# Reading a Binder Interface on Glutaredoxin

## The chemical problem

The target is a bacterial glutaredoxin, a small protein of the family that uses active-site cysteines in thiol-disulfide chemistry. The binder is a small protein made of helices.

Target (glutaredoxin): MSNQVTVFSTDTCPYCTMMKSFLEQNDVSYTEVNVQHDQAAANRLVQATGQMGVPQTNINGEWVLGFDPSRVTELLKA

Starting binder: MNKLVREFRQYARDSFRDMVRDGRLTSMKQVEDFHRRLVRRARRIAKENELAASTTFEMMSIADEQTFKLEQELKRRLRKRKNQ

Here is the predicted structure of the unmutated complex.
């Protein structure tokens, strides 16, 4: 089964850019959700994680807060 | 709403300019303190004005953007001092 990866971002987010580049360099497909322009997604993200910073990345139901490529790699191997 | 985000952005930009103007930027602690100040102000604005989550995410990303720029400037200055 392929990984399900979603990156939550805003318009100007350097660490979101770094996360997306890391995923792309590792040939990981992902969906991007821009919470700056999607109030419902923003509300759901806060309800799920309690955090207001970006990026937040969901990998197969598990959360990575901020730019943390080690944790991303760990979750992708699981 | 746009006015509050615009004012926060200007505050963040002015705060960045102040940090880099006088050569006071010498440590990561200052970058961390800078970020903490911006985040606290954004949270206060959001709470006092009952701002939507999407707007609050925008202000947090402004704080992160300016903090990232400050960190890059610190790294640049530390490299210059090492080369002298």
């Amino acid at each position: 089964m392929s990984n399900q990866v979603t990156v939550f971002s805003t318009d100007t987010c350097p660490y979101c850019t770094m996360m997306k580049s890391f995923l792309e360099q590792n040939d990981v497909s992902y969906t991007e959700v821009n919470v700056q322009h999607d109030q419902a997604a923003a509300n759901r993200l806060v309800q799920a994680t309690g955090q207001m910073g970006v990026p937040q990345t969901n990998i197969n139901g598990e959360w990575v807060l901020g730019f943390d490529p080690s944790r991303v790699t760990e979750l992708l191997k699981a | 709403m746009n006015k509050l985000v615009r004012e926060f952005r200007q505050y963040a930009r002015d705060s960045f300019r102040d940090m880099v103007r006088d050569g006071r930027l010498t440590s990561m602690k200052q970058v961390e303190d800078f970020h903490r100040r911006l985040v606290r102000r954004a949270r206060r604005i959001a709470k006092e004005n009952e701002l939507a989550a999407s707007t609050t995410f925008e202000m947090m990303s402004i704080a992160d953007e300016q903090t990232f720029k400050l960190e890059q400037e610190l790294k640049r200055r530390l490299r210059k001092r090492k080369n002298q």

The target site mixes several kinds of chemistry. Val35, Ala42, Leu45, Val46, Met52 and Val54 offer a greasy surface. Gln36, Gln39 and Asn43 are polar and uncharged, and so are Thr10 and Thr12. Pro14, Tyr15 and Met18 add a ring, an aromatic face and a flexible sulfur-containing chain. A binder has to cover the greasy part without leaving the polar groups unsatisfied, and its side chains have to fit the space available.

Every structure and every outcome here is computed by a predictive model; no assay has measured any of them. Each variant is compared with the parent, the best design so far, and replaces it only if it is predicted to bind better.

## The binder's first helix

Tell me whether p.Tyr11Phe + p.Met19Lys affects how the binder is predicted to bind the target.

It doesn't appear to: predicted binding stays about the same, and the parent is kept. Both residues sit in helix 1, and neither has a steady contact with the target before or after. Losing a hydroxyl at 11 and gaining a positive charge at 19 probably matter little because both changes happen away from the interface.

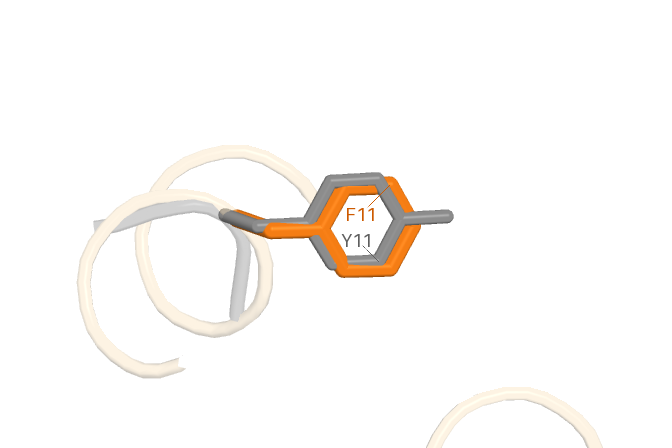
Close-up of p.Tyr11Phe, with the old side chain gray and the new one orange; target residues are blue in these close-ups, but none is near enough to be drawn here. Dashes in these pictures mark polar contacts in a single prediction; the text goes by what most predictions agree on, which may be fewer bonds.

## The start of helix 3, facing Gln36, Ala42 and Met52

Should p.Ala52Val + p.Glu58Asp be avoided?

Yes, predicted binding drops by a large margin, so the parent stays. In the parent, Ala52, in the loop before helix 3, only grazes target Gln39, while Glu58, in helix 3, hydrogen-bonds to Gln36 and packs against it. The variant has no reliable predicted pose, so its new contacts can't be read. Asp keeps the charge of Glu but is shorter, which may weaken its reach to Gln36. The two mutations came together, so neither can be blamed alone.

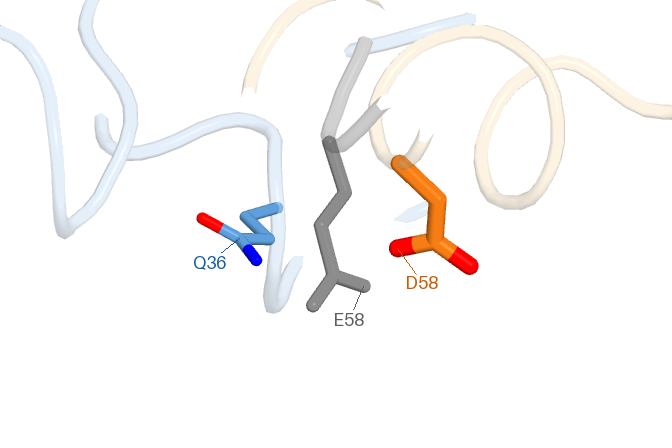
Close-up of p.Glu58Asp, with target residue Gln36.

I'm tempted to drop p.Ala53Leu + p.Phe68Val from the panel. Would that mean missing a better predicted binder?

No, drop it; predicted binding declines, and the parent is unchanged. Ala53, in helix 3, packs on target Ala42. Leu53 touches more: Ala42, Asn43, Val46 and Met52. Further along the helix, Val68 still packs on Pro14 and Tyr15, as Phe68 did. Elsewhere, binder Met60 loses its packing on Met52, and Glu71 loses its hydrogen bond to Tyr15. Bulk at 53 may gain local contacts at the expense of others, though Val68, smaller and not aromatic, may share the blame.

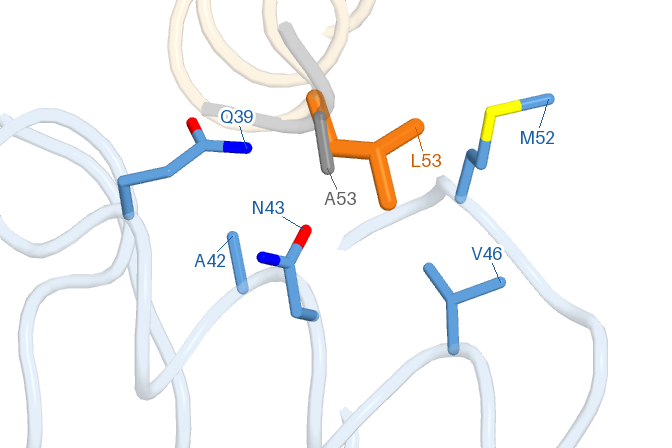
Close-up of p.Ala53Leu, with target residues Gln39, Ala42, Asn43, Val46 and Met52.

Is p.Ala53Arg + p.Glu65Gln likely to be harmful to binding?

Yes, likely harmful: the model predicts a large loss, and the parent remains. Ala53 packs on Ala42 in the parent, and Glu65, also in helix 3, packs on Thr12. With no dependable pose for the variant, the fate of those contacts is unknown. Arg is long and charged, a poor match for a small greasy neighbor like Ala42, which may be part of the problem. Gln65 removes a negative charge, and its share can't be separated.

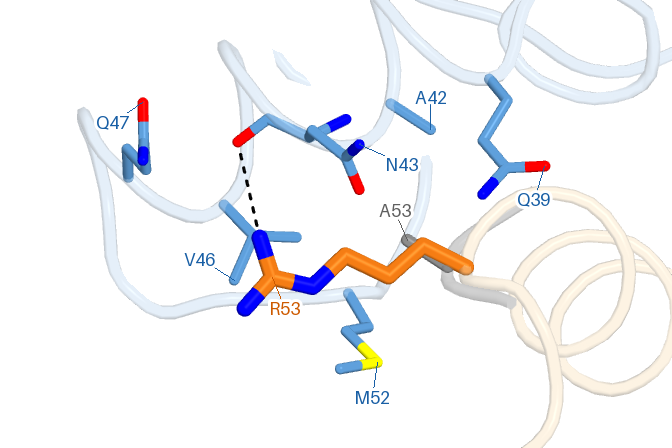
Close-up of p.Ala53Arg, with target residues Gln39, Ala42, Asn43, Val46, Gln47 and Met52.

Tell me whether p.Ala52Asn + p.Ala53Phe affects how the binder is predicted to bind the target.

It seems to: predicted binding weakens greatly, and the parent holds its place. Ala52 lightly touches Gln39, and Ala53 rests on Ala42. The model finds no trustworthy placement for the variant. Phe is greasy, like its surroundings, but much larger than Ala, so size rather than polarity may be the difficulty at 53. Asn52 changed at the same time, which leaves that open.

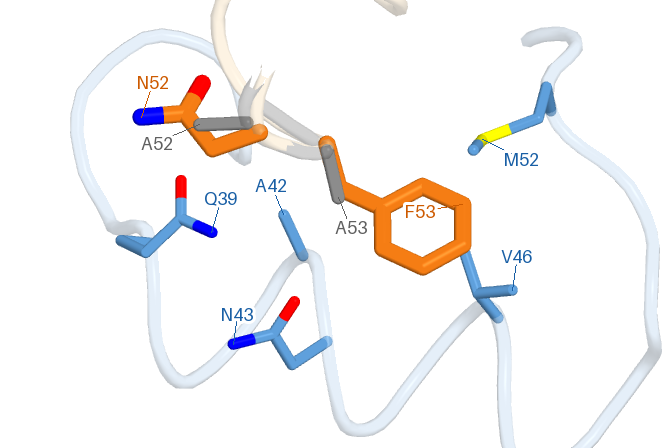
Close-up of p.Ala53Phe and p.Ala52Asn, with the variant laid onto the earlier design's pose, and target residues Gln39, Ala42, Asn43, Val46 and Met52.

Should p.Ala53Gly + p.Ser61Asp be avoided?

Yes, predicted binding falls sharply, and the parent is retained. Gly53 takes away the small methyl group that packs on Ala42. Ser61, in the middle of helix 3, both hydrogen-bonds to and packs on target Thr10, and Asp puts a negative charge there. No confident interface is predicted for the variant. Either the lost methyl or the added charge could contribute, and this pair can't tell them apart.

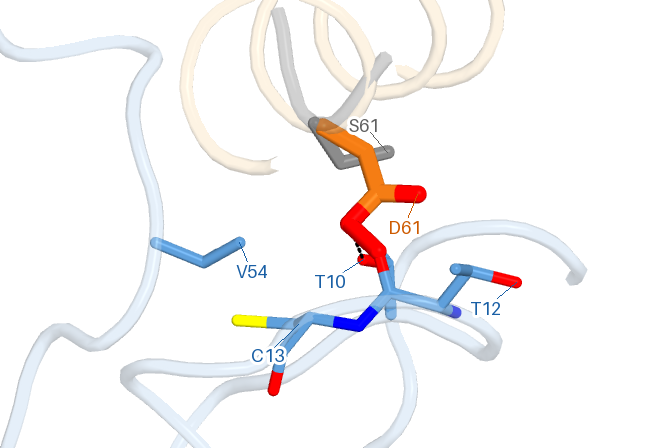
Close-up of p.Ser61Asp, with target residues Thr10, Thr12, Cys13 and Val54.

I'm tempted to drop p.Phe57Met + p.Glu58Thr from the panel. Would that mean missing a better predicted binder?

No, drop it; predicted binding declines, so the parent stands. Phe57, in helix 3, packs on Val35, Ala42, Leu45, Val46, Met52, Gly53 and Val54. Met57 keeps the first five but loses Gly53 and Val54. Thr58 still packs on Gln36, without the hydrogen bond Glu58 made. Glu71's hydrogen bond to Tyr15 is lost as well. Met is greasy but lacks an aromatic ring, so it may fill this patch less completely; the shorter, uncharged Thr may also cost something.

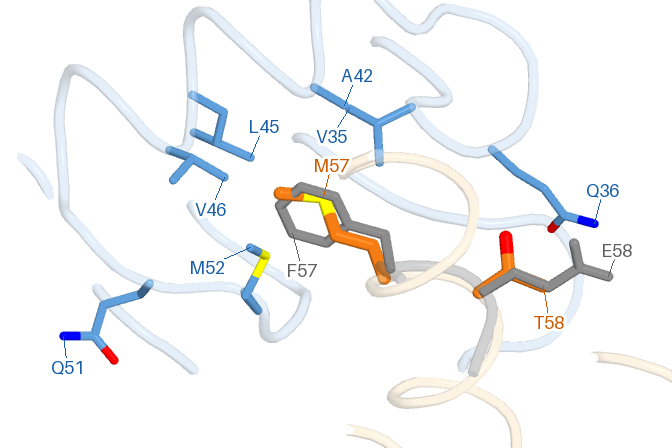
Close-up of p.Phe57Met and p.Glu58Thr, with target residues Val35, Gln36, Ala42, Leu45, Val46, Gln51 and Met52.

Is p.Ala53Leu + p.Thr56Tyr likely to be harmful to binding?

Yes, likely harmful, and the parent is kept. Ala53 packs on Ala42 and Thr56, also in helix 3, packs on Met52. Here the predicted pose is too uncertain to show what replaces them. Both mutations add bulk, so crowding is a reasonable suspicion. Leu53 has now appeared with two different partners and a predicted decline each time, but it has not been tested alone.

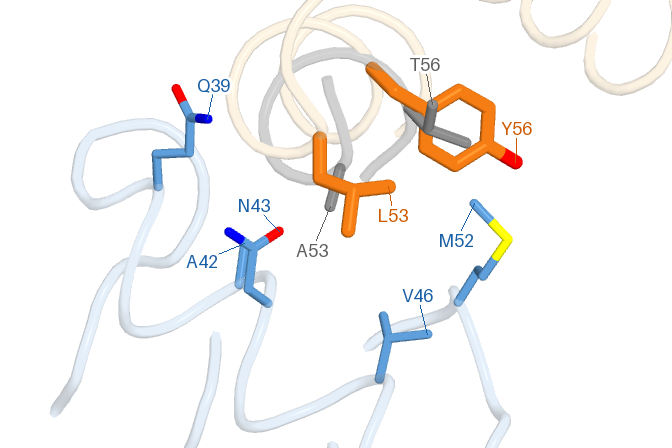
Close-up of p.Ala53Leu and p.Thr56Tyr, with target residues Gln39, Ala42, Asn43, Val46 and Met52.

## The middle of helix 3, facing Met52 and Val54

Tell me whether p.Asp64Tyr affects how the binder is predicted to bind the target.

It seems to: predicted binding weakens by a large margin, and the parent stays. This mutation stands alone, so the loss belongs to it. Asp64 sits in helix 3 and only brushes target Val54. The variant yields no confident pose. Tyr swaps a small charged side chain for a large aromatic one, and either the bulk or the missing charge may be the cause.

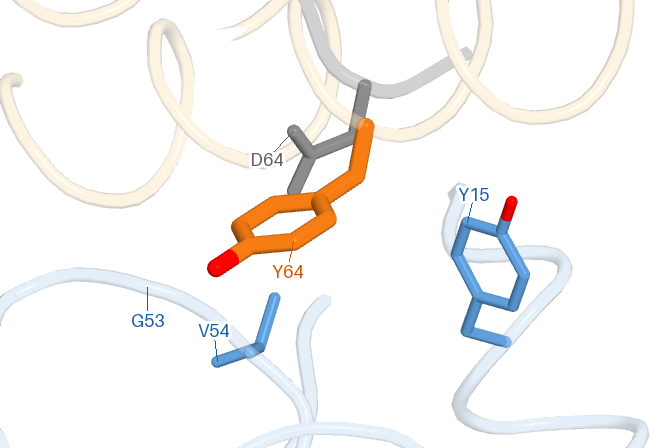
Close-up of p.Asp64Tyr, with target residues Tyr15, Gly53 and Val54.

Should p.His35Arg + p.Met60Thr be avoided?

No, it boosts predicted binding, and this variant becomes the new parent. His35, in helix 2, has no steady target contact, and neither does Arg35. In helix 3, Met60 packs on Met52; Thr60 keeps that packing and adds a hydrogen bond to the backbone of Met52. Thr can touch a greasy neighbor and also satisfy a polar group, which is a plausible source of the gain, though Arg35 can't be excluded.

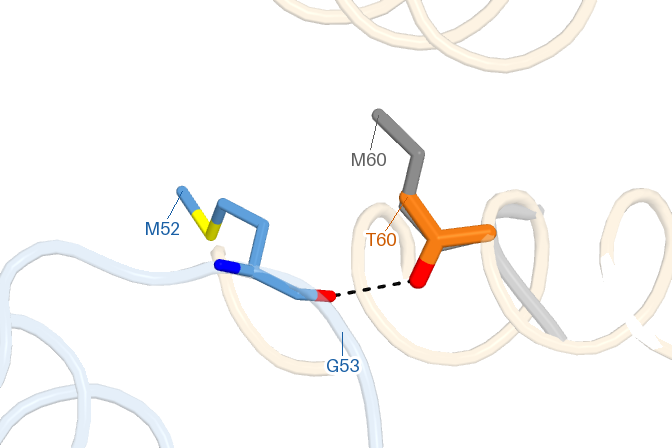
Close-up of p.Met60Thr, with target residues Met52 and Gly53.

I'm tempted to drop p.Ser54Thr + p.Glu65Trp from the panel. Would that mean missing a better predicted binder?

No, drop it; predicted binding declines, and the parent with Arg35 and Thr60 remains. At the start of helix 3, Thr54 packs on Gln36 and Gln39 just as Ser54 does. Trp65 packs on Thr12 and Pro14, which Glu65 only skims in this parent. The listed contacts therefore don't explain the decline. Trp is far larger than Glu and carries no charge, which may carry a cost that contacts don't show.

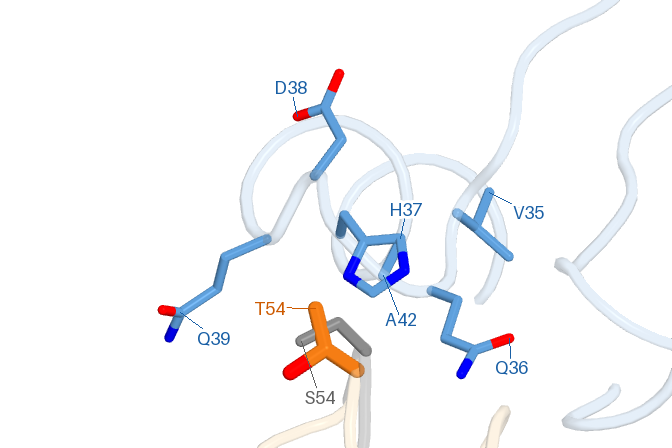
Close-up of p.Ser54Thr, with target residues Val35, Gln36, His37, Asp38, Gln39 and Ala42.

Is p.Asp64Glu + p.Leu70Ala likely to be harmful to binding?

No, likely beneficial: predicted binding improves, and the variant becomes the parent. Asp64 lightly touches Pro14, Tyr15 and Val54; Glu64 lightly touches Tyr15, Gly53 and Val54. Residue 70, later in helix 3, has no steady target contact either way. Elsewhere, binder Arg43 now packs on Met52 and Ala53 on Asn43, while Phe57 loses Gly53. Glu keeps the negative charge on a longer chain, which may suit this spot, but the pair doesn't show which mutation helps.

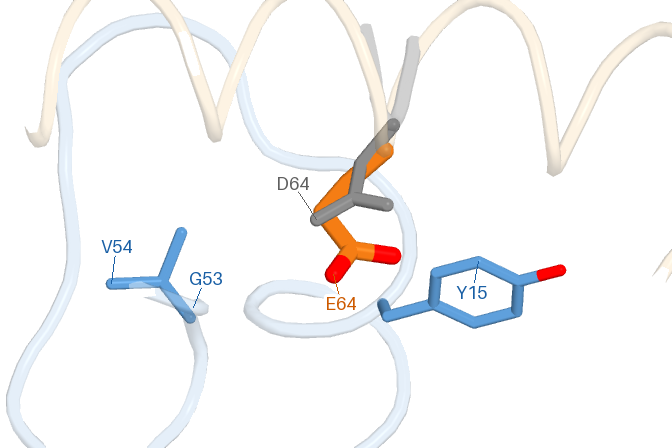
Close-up of p.Asp64Glu, with target residues Tyr15, Gly53 and Val54.

## Along helix 3, from Gln36 to Tyr15

Tell me whether p.Ser54Asp + p.Phe57Gln affects how the binder is predicted to bind the target.

It seems to: predicted binding weakens greatly, so the parent is unchanged. In this parent, Ser54 packs on Gln36 and Gln39 and hydrogen-bonds to Gln39, while Phe57 covers Val35, Ala42, Leu45, Val46, Met52 and Val54. The variant's pose is not reliable. Gln is polar and has no ring, a poor match for so greasy a patch, so it may account for much of the loss. The charge of Asp54 may add to it.

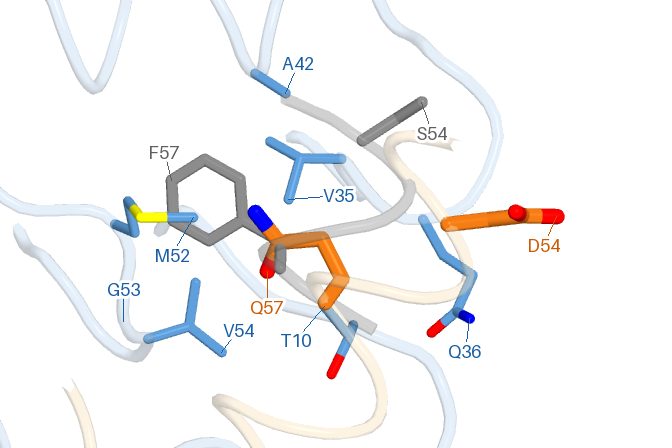
Close-up of p.Phe57Gln and p.Ser54Asp, with target residues Thr10, Val35, Gln36, Ala42, Met52, Gly53 and Val54.

Should p.Glu64Ile + p.Glu65Tyr be avoided?

Yes, predicted binding drops steeply, and the parent stays in place. Glu64 makes light contact with Tyr15, Gly53 and Val54, and Glu65 packs on Thr12. The model gives no confident arrangement for the variant. Together the mutations replace two negative charges with a greasy side chain and an aromatic one. That loss of charge may matter, but the effect can't be assigned to either position.

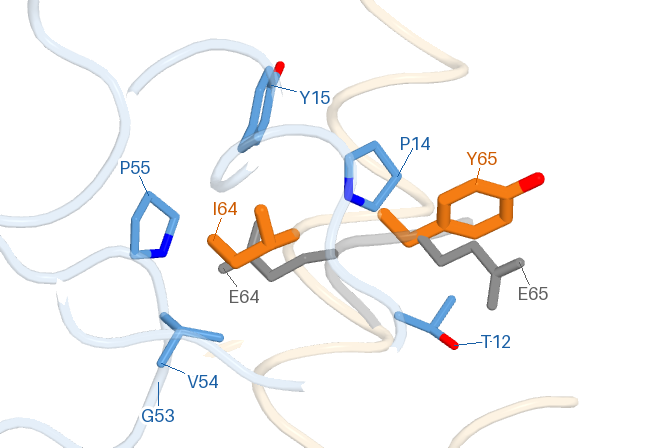
Close-up of p.Glu64Ile and p.Glu65Tyr, with target residues Thr12, Pro14, Tyr15, Gly53, Val54 and Pro55.

I'm tempted to drop p.Glu58Asp + p.Phe68Trp from the panel. Would that mean missing a better predicted binder?

No, drop it; predicted binding declines by a large margin, and the parent is retained. Glu58 packs on Gln36, and Phe68 packs on Pro14, Tyr15 and Met18. No trustworthy pose emerges for the variant. Asp58 is again shorter than Glu, and Trp68 is aromatic like Phe but bulkier, so a misfit at either end of the helix is possible.

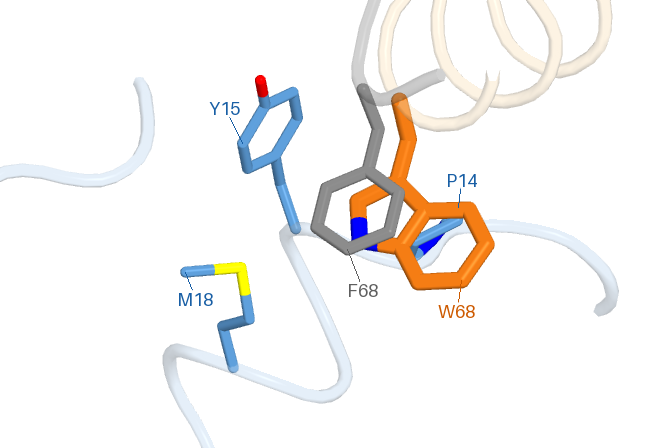
Close-up of p.Phe68Trp, with target residues Pro14, Tyr15 and Met18.

Is p.Glu58Ser + p.Glu71Ile likely to be harmful to binding?

Yes, likely harmful: the predicted loss is large, and the parent holds. This time the contacts can be read. Ser58 only grazes Gln36, where Glu58 packs. Toward the end of helix 3, Ile71 packs on Tyr15 but can't make Glu71's hydrogen bond to it. Ser54 also loses its hydrogen bond to Gln39. A short side chain at 58 and a nonpolar one at 71 each give up something, so the blame may be shared.

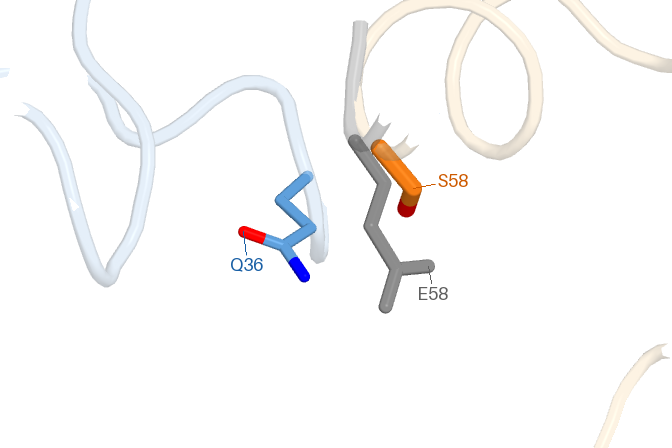
Close-up of p.Glu58Ser, with target residue Gln36.

## Around Thr10 and Met52

Tell me whether p.Ser61Gly affects how the binder is predicted to bind the target.

It seems to: predicted binding improves, and this variant becomes the parent. The mutation is alone, so the gain is its own. Ser61 hydrogen-bonds to and packs on Thr10; Gly61 only lightly touches Thr10, Thr12 and Val54. Losing a hydrogen bond would not suggest a gain. One change runs the other way: Glu64 now packs on Val54. Removing a side chain may let the helix sit more favorably, but the contacts only hint at this.

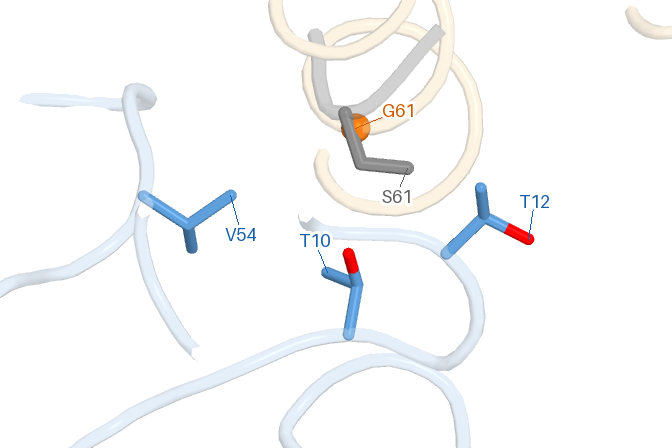
Close-up of p.Ser61Gly, with target residues Thr10, Thr12 and Val54.

Should p.Lys3Pro + p.Arg43Val be avoided?

No, it boosts predicted binding, and the variant is carried forward. Residue 3, in helix 1, has no steady target contact before or after. Arg43, in helix 2, packs on Met52, and so does Val43. Val is greasy and uncharged, a more natural partner for Met than Arg is, which may explain the gain. Pro3 came along with it, so its part is unknown.

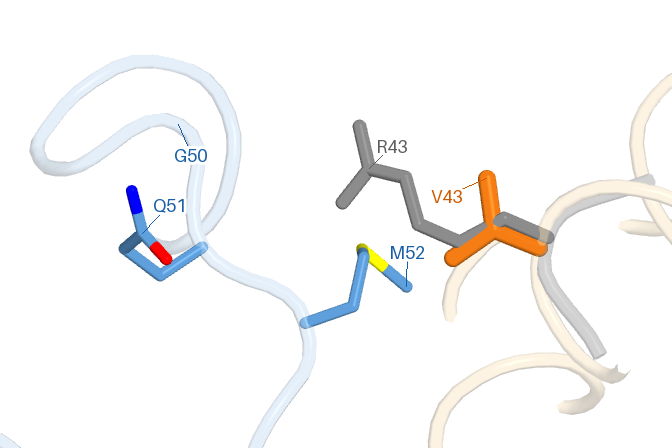
Close-up of p.Arg43Val, with target residues Gly50, Gln51 and Met52.

## What this target wants from a binder

The last variant is the best design overall, and its predicted binding is far better than the starting binder's. It carries Pro3, Arg35, Val43, Thr60, Gly61, Glu64 and Ala70.

Final binder: MNPLVREFRQYARDSFRDMVRDGRLTSMKQVEDFRRRLVRRAVRIAKENELAASTTFEMTGIAEEQTFKAEQELKRRLRKRKNQ

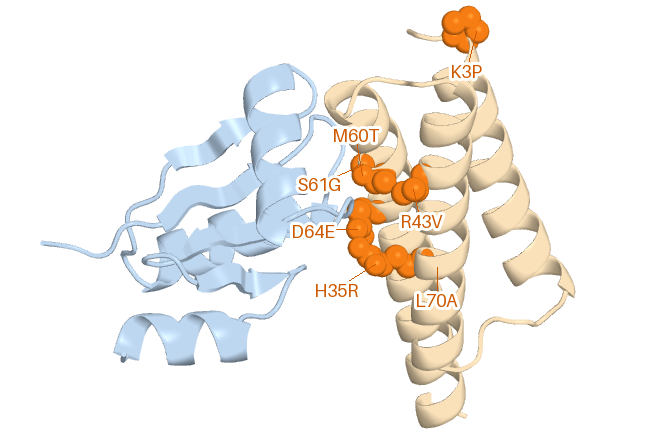
The whole final complex, with the target pale blue, the binder pale orange, and the side chains that differ from the start shown as orange spheres.

Helix 3 carries most of the interface. At its center is Phe57, and the predictions favor a large aromatic side chain there, over the greasy patch from Val35 to Val54: both Met and Gln came with declines, each beside a second mutation. Position 53, against Ala42 and Asn43, favors Ala. Leu, Phe, Arg and Gly all came with losses, though never alone.

Near Gln36, position 58 favors Glu. Asp, Thr and Ser all accompanied declines, again always in pairs. Near Met52, Val43 and Thr60 both belong to improved pairs, which suggests a small greasy side chain at 43 and, at 60, one that can both pack and hydrogen-bond.

Position 64, by Val54, favors Glu. In the final model it hydrogen-bonds to the backbone of Val54, while Tyr alone was predicted to be very costly. Position 61, by Thr10, is clearest as Gly, which helped by itself; Asp there came with a large loss. Toward Pro14, Tyr15 and Met18, the predictions favor keeping Phe68 and Glu71, and keeping Glu65 near Thr12, although each was only ever changed alongside another residue.

What to avoid, then, is bulk at 53 and 64, polarity at 57, and a shortened side chain at 58. More contacts are no guarantee either: Leu53 gained several in a variant predicted to be worse, while Gly61 gave up a hydrogen bond and was predicted to be better.